The target is UPF0102 protein HMPREF9709_00868 from Tissierellia, possibly a single domain of it.

Target sequence: MSNETKVTGRLGEEIASKFLKKHGYTILERNFTTNFAEADIIALYDDTIVIVEVKTRKNFEYTSASQSVNNIKQVKLKNLGLYYIDKWRLYDYNLRFDIIECYWQIKKINHIINAF

Starting antibody Fv, numbered sequentially along each chain: VH: DVKLVESGGGLVKPGGSLKLSCAASGFTFDDYNMSWVRQTPEKRLEWVAIIQSLKGRTYYSDSVKGRFTISRDNAKNTLYLQMSSLKSEDTAMYYCTRGGSIGSDISGFDYWGQGTSVTVSS VL: DIQMTQSPASLSASVGETVTITCRASGNILGLLAWYQQKQGKSPQLLVYNANKLADGVPSRFSGSGSGTQYSLKINSLQPEDFGSYYCQHGRGRVPTFGGGTKLEIK

A model of the two together, with the target as the first chain:
């Protein structure tokens, strides 16, 4: 990953975090890392723990958001979510996986709830 | 500077009730999950109950579910354990423990009080 | 429920020796394992969390390792203050359980 791509990705995560806060989410974690995966954002919405994958894109793409997170990464993020539930004993909370796409050239945010 | 001080233990007959208290200081109590852990006379450690900072949800071990109630008063920085229908198996040293803050790296029970003794005997 | 089997139950060692205590879980606990030290007459104190992370103030001669179902606590170059009891504890699921303990005694 180039330095420019890494910097652009961090900007996307900051934008996504502000977007989530504006829409009633509480940010619990940024860049939460385990031995097997990293979640960009973990947030709370009502009774739901939301694992958010942030995608920073130049412009709109044809491919759906769920297809942009491959099956291997989906499994890793699901396992990370269960790990987070276990770590803090959040057993009465729902677990949800979202994608936020930040289209920075056109200044658009697409929040895909329950993406996988 | 973190301090947890338990009180309220004593001798009680089977079927009786006790309420334990834990006075907390030296940290932002509201932000932390809090637990009770007990140590039996055989020196086994058993988790009893937790109350979370996030929405105040509670969880209990199967051995005490329905008989014990954990609660907290964030204004008084105090954790409670209401024990009812006490059994001889509940005889133990009861520890107040801090269970970490969501968003921190530390999990587990990072601070323990000195304990308060509960004896359930005829 | 996940059961923890801790071994040995008792261990004698001299100052300066290196010892290892093990915990085996009956199912995968995903590295959600803690180690506690309890000195005689005192409350337990956290040594290691998340299998391999040292709690604040714990000397570097302590180290935790393991994954899946098998975990270890290693104490290099034992000091007089290290003698006491050690407990592992898993943090997976609604019911965390402790190992049976290891009493570490001076030889």
């Amino acid at each position: 990953m180039s330095n420019e791509t890494k910097v652009t990705g961090r900007l996307g995560e900051e934008i996504a975090s502000k977007f989530l806060k504006k829409h009633g989410y509480t940010i619990l974690e940024r860049n939460f890392t385990t031995n097997f995966a990293e979640a960009d954002i973990i947030a709370l919405y009502d009774d739901t723990i939301v694992i958010v994958e942030v995608k920073t894109r130049k412009n709109f793409e044809y491919t759906s958001a769920s297809q942009s997170v491959n099956n291997i990464k989906q499994v890793k993020l699901k396992n990370l979510g269960l790990y987070y539930i276990d770590k803090w004993r959040l057993y009465d909370y729902n677990l949800r996986f979202d994608i936020i796409e930040c289209y920075w050239q056109i200044k658009k945010i697409n929040h895909i709830i329950n993406a996988f | 500077d973190v301090k947890l001080v338990e009180s309220g233990g004593g001798l009680v007959k089977p079927g009786g009730s006790l309420k334990l208290s834990c006075a907390a200081s030296g940290f932002t109590f509201d932000d932390y999950n809090m637990s009770w852990v007990r140590q039996t006379p055989e020196k086994r450690l058993e988790w009893v109950a937790i109350i979370q900072s996030l929405k105040g949800r509670t969880y209990y071990s199967d051995s005490v579910k329905g008989r014990f109630t954990i609660s907290r008063d964030n204004a008084k920085n105090t954790l409670y354990l209401q024990m009812s229908s006490l059994k001889s198996e509940d005889t133990a040293m009861y520890y107040c423990t801090r269970g970490g803050s969501i968003g921190s790296d530390i999990s587990g029970f990072d601070y323990w009080g000195q304990g308060t003794s509960v004896t359930v005997s005829s | 429920d996940i059961q923890m089997t801790q071994s040995p139950a008792s261990l004698s060692a001299s100052v300066g020796e290196t010892v290892t205590i093990t915990c085996r879980a009956s199912g995968n606990i995903l590295g959600l394992l803690a180690w506690y030290q309890q000195k005689q007459g005192k409350s337990p104190q956290l040594l290691v969390y998340n299998a391999n992370k040292l709690a604040d103030g714990v000397p570097s001669r302590f180290s935790g390792s393991g994954s899946g179902t098998q975990y270890s606590l290693k104490i290099n170059s034992l000091q007089p203050e290290d003698f006491g009891s050690y407990y592992c504890q898993h943090g997976r699921g609604r019911v965390p359980t402790f190992g049976g303990g290891t009493k570490l005694e001076i030889k």

All structures and binding effects described here come from computation, not from measurement.

The first design has arginine in place of heavy Lys55 and isoleucine in place of heavy Arg57, both in CDR-H2. Predicted binding is essentially unchanged. Both original residues form salt bridges with target Asp47 and hydrogen bonds to the target backbone, whereas Arg55 only rests against target Tyr93 and Ile57 against target Asp92. The contacts do not explain why these losses cost so little. The starting sequence remains the reference.

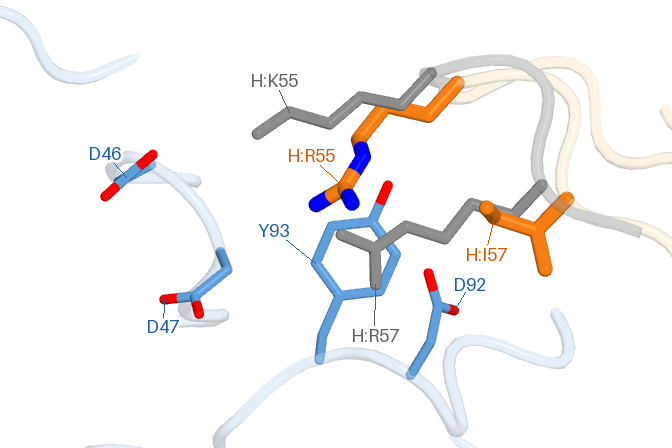
Arginine for heavy Lys55 and isoleucine for heavy Arg57 near target Asp46, Asp47, Asp92 and Tyr93, with old side chains gray, new ones orange and target residues blue. Throughout, dashed lines are the polar contacts of just the one model drawn; the description keeps to bonds found in a majority of the models.

Histidine in place of heavy Gln52, with aspartate in place of light Arg92, is predicted to weaken binding greatly. No reliable pose emerges. In the reference, Gln52 hydrogen-bonds to the backbone of target Trp88 and Arg89, and Arg92 pairs with target Asp86. The charge reversal plausibly turns attraction into repulsion, although neither change is tested alone.

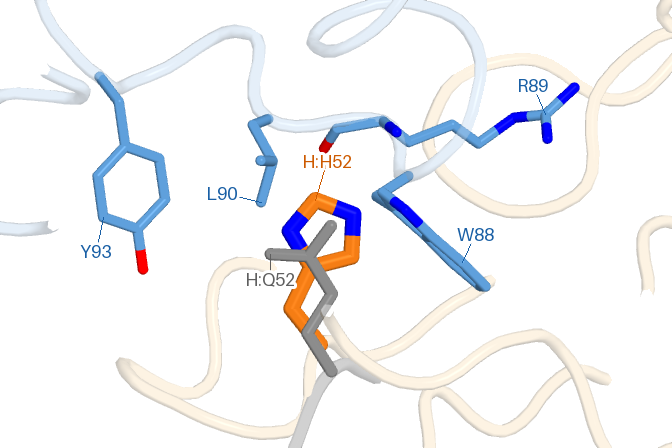
Histidine for heavy Gln52, laid onto the reference pose, near target Trp88 and Arg89.

With arginine in place of heavy Gln52, predicted binding is weaker. The pose is uncertain, but a longer, positive side chain may fit poorly where glutamine meets the target backbone, close to the like charge of target Arg89.

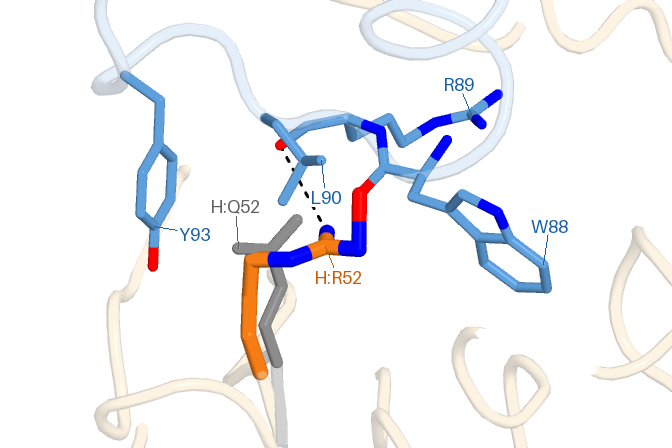
Arginine for heavy Gln52 near target Trp88 and Arg89.

Lysine in place of heavy Ser101, in CDR-H3, is predicted to strengthen binding. Both residues only graze target Trp88, so direct contacts do not account for the gain. This design becomes the reference.

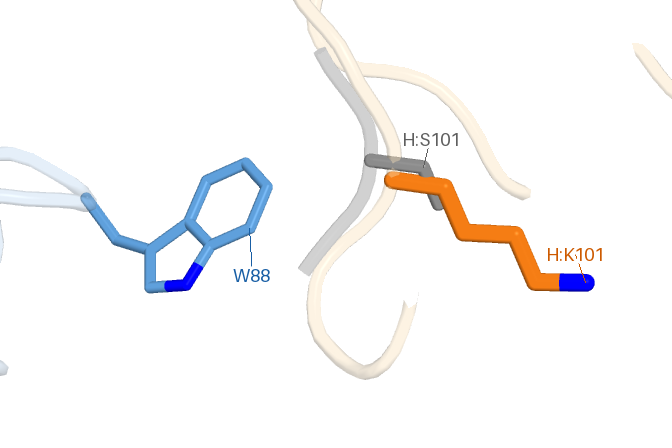
Lysine for heavy Ser101 beside target Trp88.

With isoleucine in place of light Leu32, in CDR-L1, the modelled interface deteriorates. Leucine lies against Tyr83, Asp86 and Lys87 on a target helix, while isoleucine reaches only Tyr83 and Lys87. Branching nearer the backbone probably suits this surface less well.

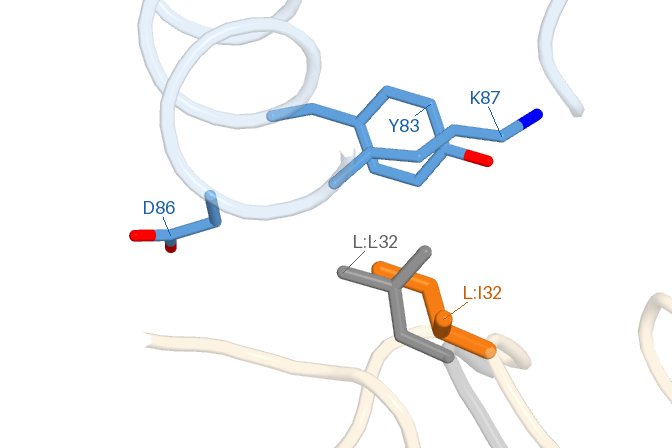
Isoleucine for light Leu32 beside target Tyr83, Asp86 and Lys87.

Tryptophan in place of heavy Tyr59, in CDR-H2, makes predicted binding much weaker. Tyrosine hydrogen-bonds to target Asp92 and the backbone of target Arg89; tryptophan, lacking the hydroxyl, instead leans on target Tyr91. Heavy Asn33 and light Gly93 gain hydrogen bonds, but heavy Gln52 loses its bond to target Trp88 and heavy Leu54 leaves target Leu44. The larger ring appears to shift the surrounding interface.

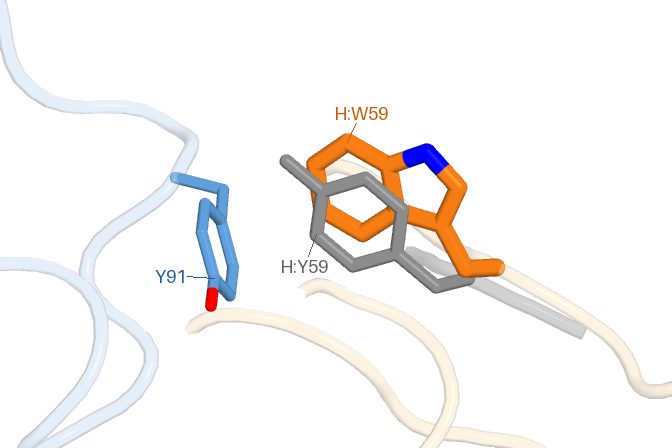
Tryptophan for heavy Tyr59 near target Tyr91, with the old binder laid onto the new pose.

Arginine in place of heavy Lys55, asparagine in place of light Lys53 and glutamate in place of light Gly91 are together predicted to weaken binding. Arg55 keeps the bonds to target Asp46 and Asp47 but no longer packs against Tyr93. Light position 53 has no lasting contact either way, and Glu91 retains the backbone hydrogen bond to target Arg89. Some contacts form elsewhere, while light Leu30 parts from target Tyr83. No single cause stands out.

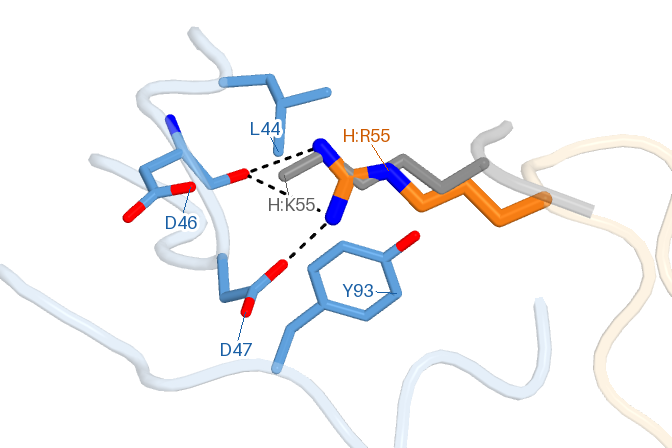
Arginine for heavy Lys55 near target Leu44, Asp46, Asp47 and Tyr93.

Glutamate in place of light Gly91 alone, in CDR-L3, gives weaker predicted binding. Here both this position and heavy Tyr59 lose their hydrogen bonds to target Arg89, despite new contacts from heavy Ile50, heavy Tyr59 and light Gly93. Glutamate forms no salt bridge with Arg89, and the loop may accommodate glycine more easily. This change could also explain the preceding result.

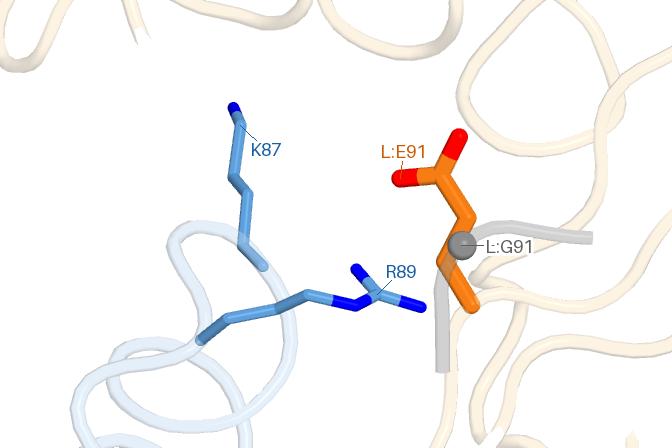
Glutamate for light Gly91 near target Lys87 and Arg89.

The next design has isoleucine in place of heavy Leu54, glutamate in place of heavy Ile102 and phenylalanine in place of light Leu32. The modelled interface deteriorates sharply, leaving no dependable pose. Three packing sites change at once: Leu54 against target Leu44 and Tyr93, Ile102 against Leu28 and Trp88, and Leu32 against the helix around Tyr83. A charge at the nonpolar 102 site is a plausible liability, but the effects cannot be separated.

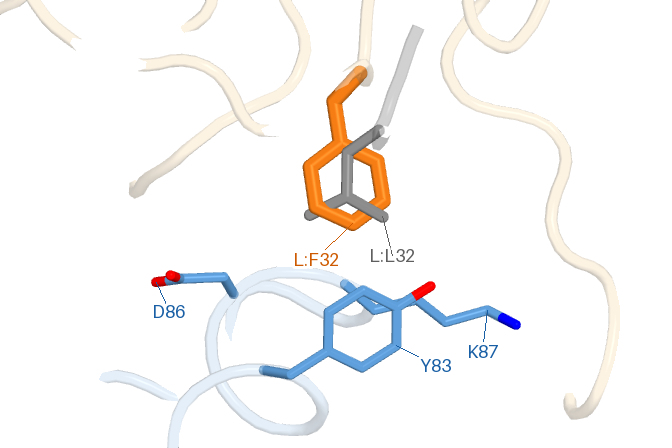
Phenylalanine for light Leu32 near target Tyr83, Asp86 and Lys87.

With lysine in place of heavy Asp31 and glutamate in place of heavy Asp105, predicted binding weakens. Position 31 stays free of persistent contacts, and either acid at 105 only brushes target Lys87. The contacts leave this loss unexplained.

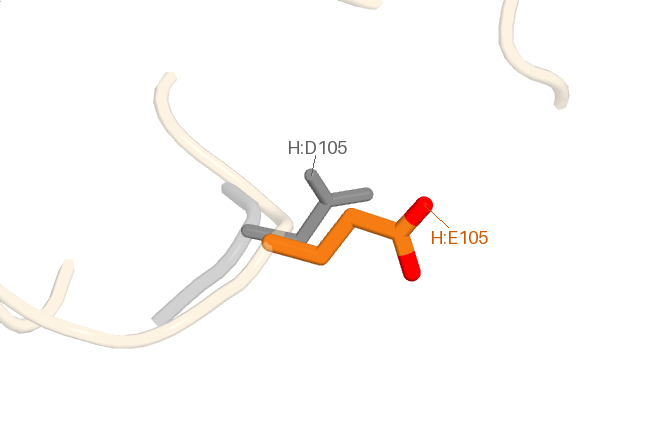
Glutamate for heavy Asp105, with no target residue close enough to be drawn.

Serine in place of heavy Gly100 is predicted to weaken binding substantially. The complex cannot be placed with confidence. Glycine makes only marginal contact with target Trp88, so its value may lie in leaving room or in permitting a particular CDR-H3 backbone shape.

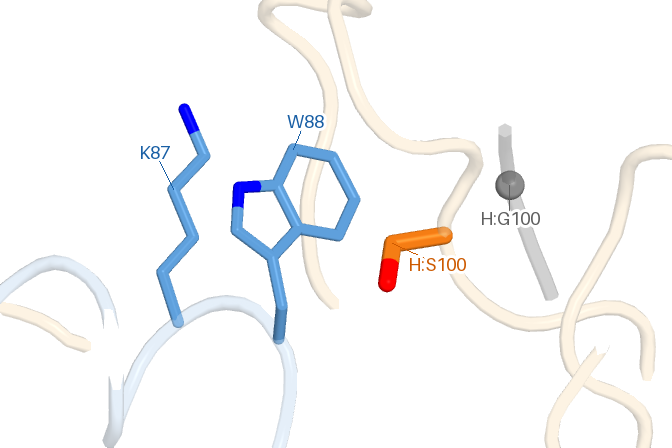
Serine for heavy Gly100 near target Lys87 and Trp88.

With leucine in place of heavy Gln52, arginine in place of heavy Lys55 and lysine in place of light Arg94, the modelled interface improves. Leu52 exchanges glutamine's hydrogen bonds for packing against target Arg89, where heavy Ile50 joins it, suggesting that the arginine's aliphatic stem welcomes nonpolar neighbors. Arg55 keeps the bond to the target Asp46 backbone, forms its salt bridge with Asp46 rather than Asp47, and lies against Asp47 and Tyr93. Lys94 preserves packing with target Tyr91, while heavy Tyr59 loses its bond to target Asp92. The gain belongs to the three changes jointly, and all enter the reference.

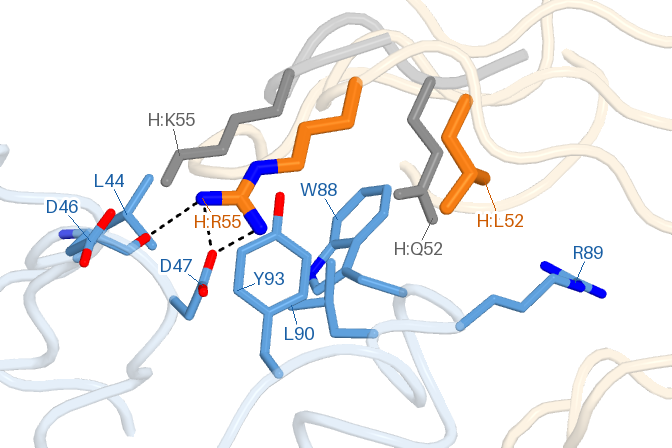
Arginine for heavy Lys55 and leucine for heavy Gln52 near target Asp46, Asp47, Arg89 and Tyr93.

Aspartate in place of heavy Asn33 and proline in place of heavy Thr58 yield stronger predicted binding. Position 33 remains at the fringe of target Trp88, and 58 makes no sustained contact. Heavy Arg55 gains a hydrogen bond to target Tyr93 and loses its salt bridge with Asp46, while heavy Ser107 withdraws from target Lys87 and Trp88. The benefit may be indirect, perhaps through proline stiffening CDR-H2, but neither change is isolated. Both are carried into the reference.

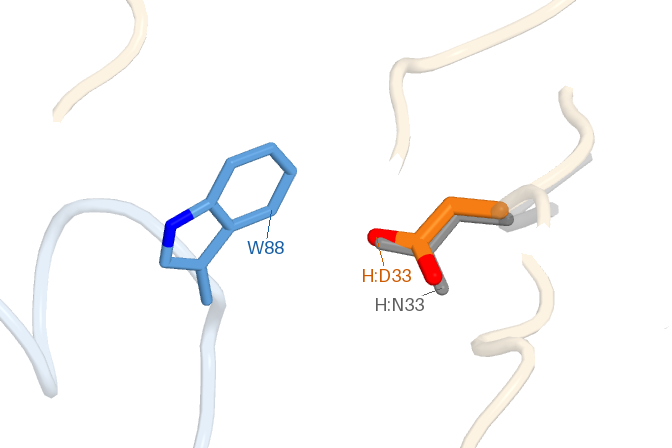
Aspartate for heavy Asn33 beside target Trp88.

Predicted binding is far weaker with tyrosine in place of heavy Arg55 and methionine in place of heavy Gly103. No trustworthy pose is obtained. Tyrosine cannot reproduce arginine's salt bridge, now with target Asp47, and methionine adds bulk where the glycine backbone hydrogen-bonds to target Glu29. Either could be responsible.

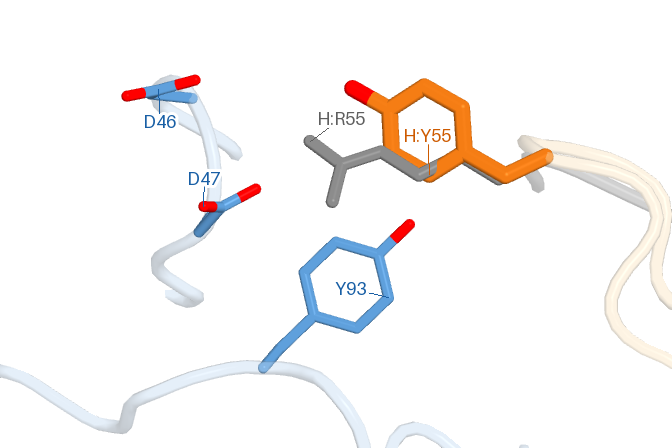
Tyrosine for heavy Arg55, laid onto the reference pose, near target Asp46, Asp47 and Tyr93.

With alanine in place of heavy Ile102, the modelled interface deteriorates markedly. Isoleucine spans target Leu28 and Trp88, whereas alanine reaches only Trp88. A sizeable nonpolar side chain seems necessary to bridge strand and helix here, consistent with the earlier design containing glutamate.

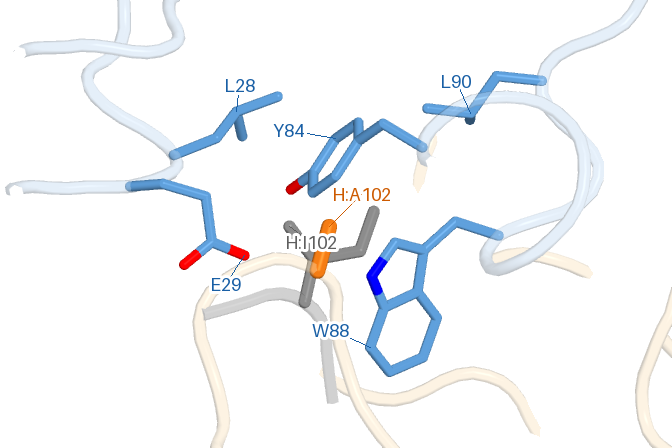
Alanine for heavy Ile102 near target Leu28 and Trp88.

Tyrosine in place of heavy Leu52, glutamate in place of heavy Arg55 and arginine in place of light Lys94 are predicted to weaken binding severely. The binding geometry is unresolved. Glutamate would face the acidic target Asp46 and Asp47, and tyrosine may crowd the site beside Arg89. Arg94 restores the starting residue and seems the least likely cause.

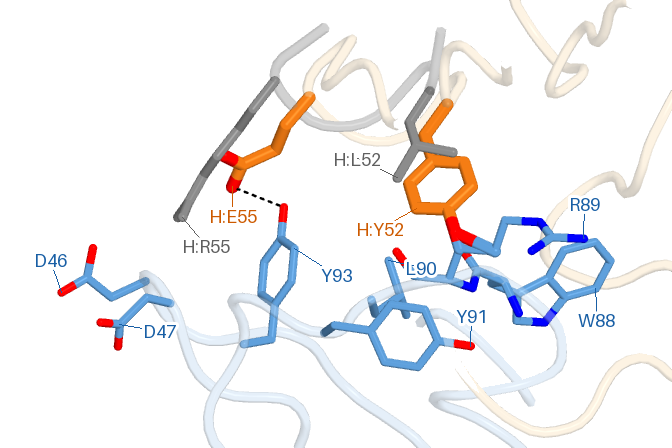
Glutamate for heavy Arg55 and tyrosine for heavy Leu52 near target Asp46, Asp47 and Arg89.

Alanine in place of heavy Leu52, with glutamate in place of light Gly91, leaves predicted binding weaker. Alanine loses leucine's packing against target Arg89, Glu91 makes only glancing contacts, and light Gly93 loses its backbone hydrogen bond with target Asp86. Since Glu91 is unfavorable alone in an earlier reference, the cost of alanine remains uncertain.

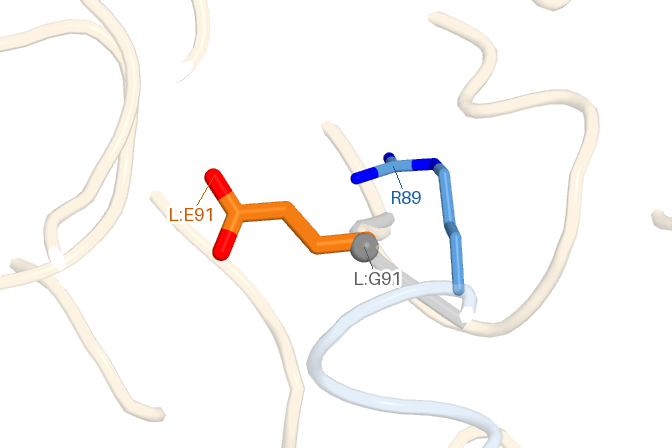
Glutamate for light Gly91 near target Arg89.

The best design is therefore the standing reference, with heavy Asp33, Leu52, Arg55, Pro58 and Lys101 and light Lys94. Its interface is modelled with confidence, and its predicted binding is much stronger than at the start.

Final sequence: VH: DVKLVESGGGLVKPGGSLKLSCAASGFTFDDYDMSWVRQTPEKRLEWVAIILSLRGRPYYSDSVKGRFTISRDNAKNTLYLQMSSLKSEDTAMYYCTRGGKIGSDISGFDYWGQGTSVTVSS VL: DIQMTQSPASLSASVGETVTITCRASGNILGLLAWYQQKQGKSPQLLVYNANKLADGVPSRFSGSGSGTQYSLKINSLQPEDFGSYYCQHGRGKVPTFGGGTKLEIK

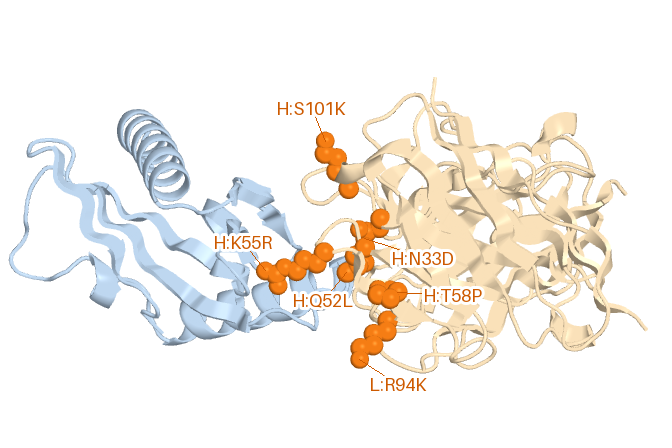
The final complex, with the target pale blue, the binder pale orange and side chains differing from the start as orange spheres.

For this target, the predictions favor nonpolar packing flanked by complementary charges. Heavy Ile102 bridges target Leu28 and Trp88, heavy Leu54 covers Leu44 and Tyr93, and light Leu30 and Leu32 lie against Tyr83. Target Arg89 is met by heavy Ile50 and Leu52 and by the ring and hydroxyl of heavy Tyr59, while light Lys94 rests on target Tyr91. Arginines at heavy 55, heavy 57 and light 92 pair with target Asp47, Asp92 and Asp86, respectively, although the first design suggests some tolerance at 55 and 57. Heavy Gly103 and light Gly93 supply backbone hydrogen bonds, and lysine is favored at heavy 101 for reasons the contacts do not reveal.

The predictions argue against shrinking heavy Ile102, replacing heavy Gly100 or light Gly91, and introducing arginine at heavy 52, tryptophan at heavy 59 or isoleucine at light 32. On the less direct evidence of combined changes, they also disfavor aromatic residues at heavy 52 and acids facing the target's aspartates.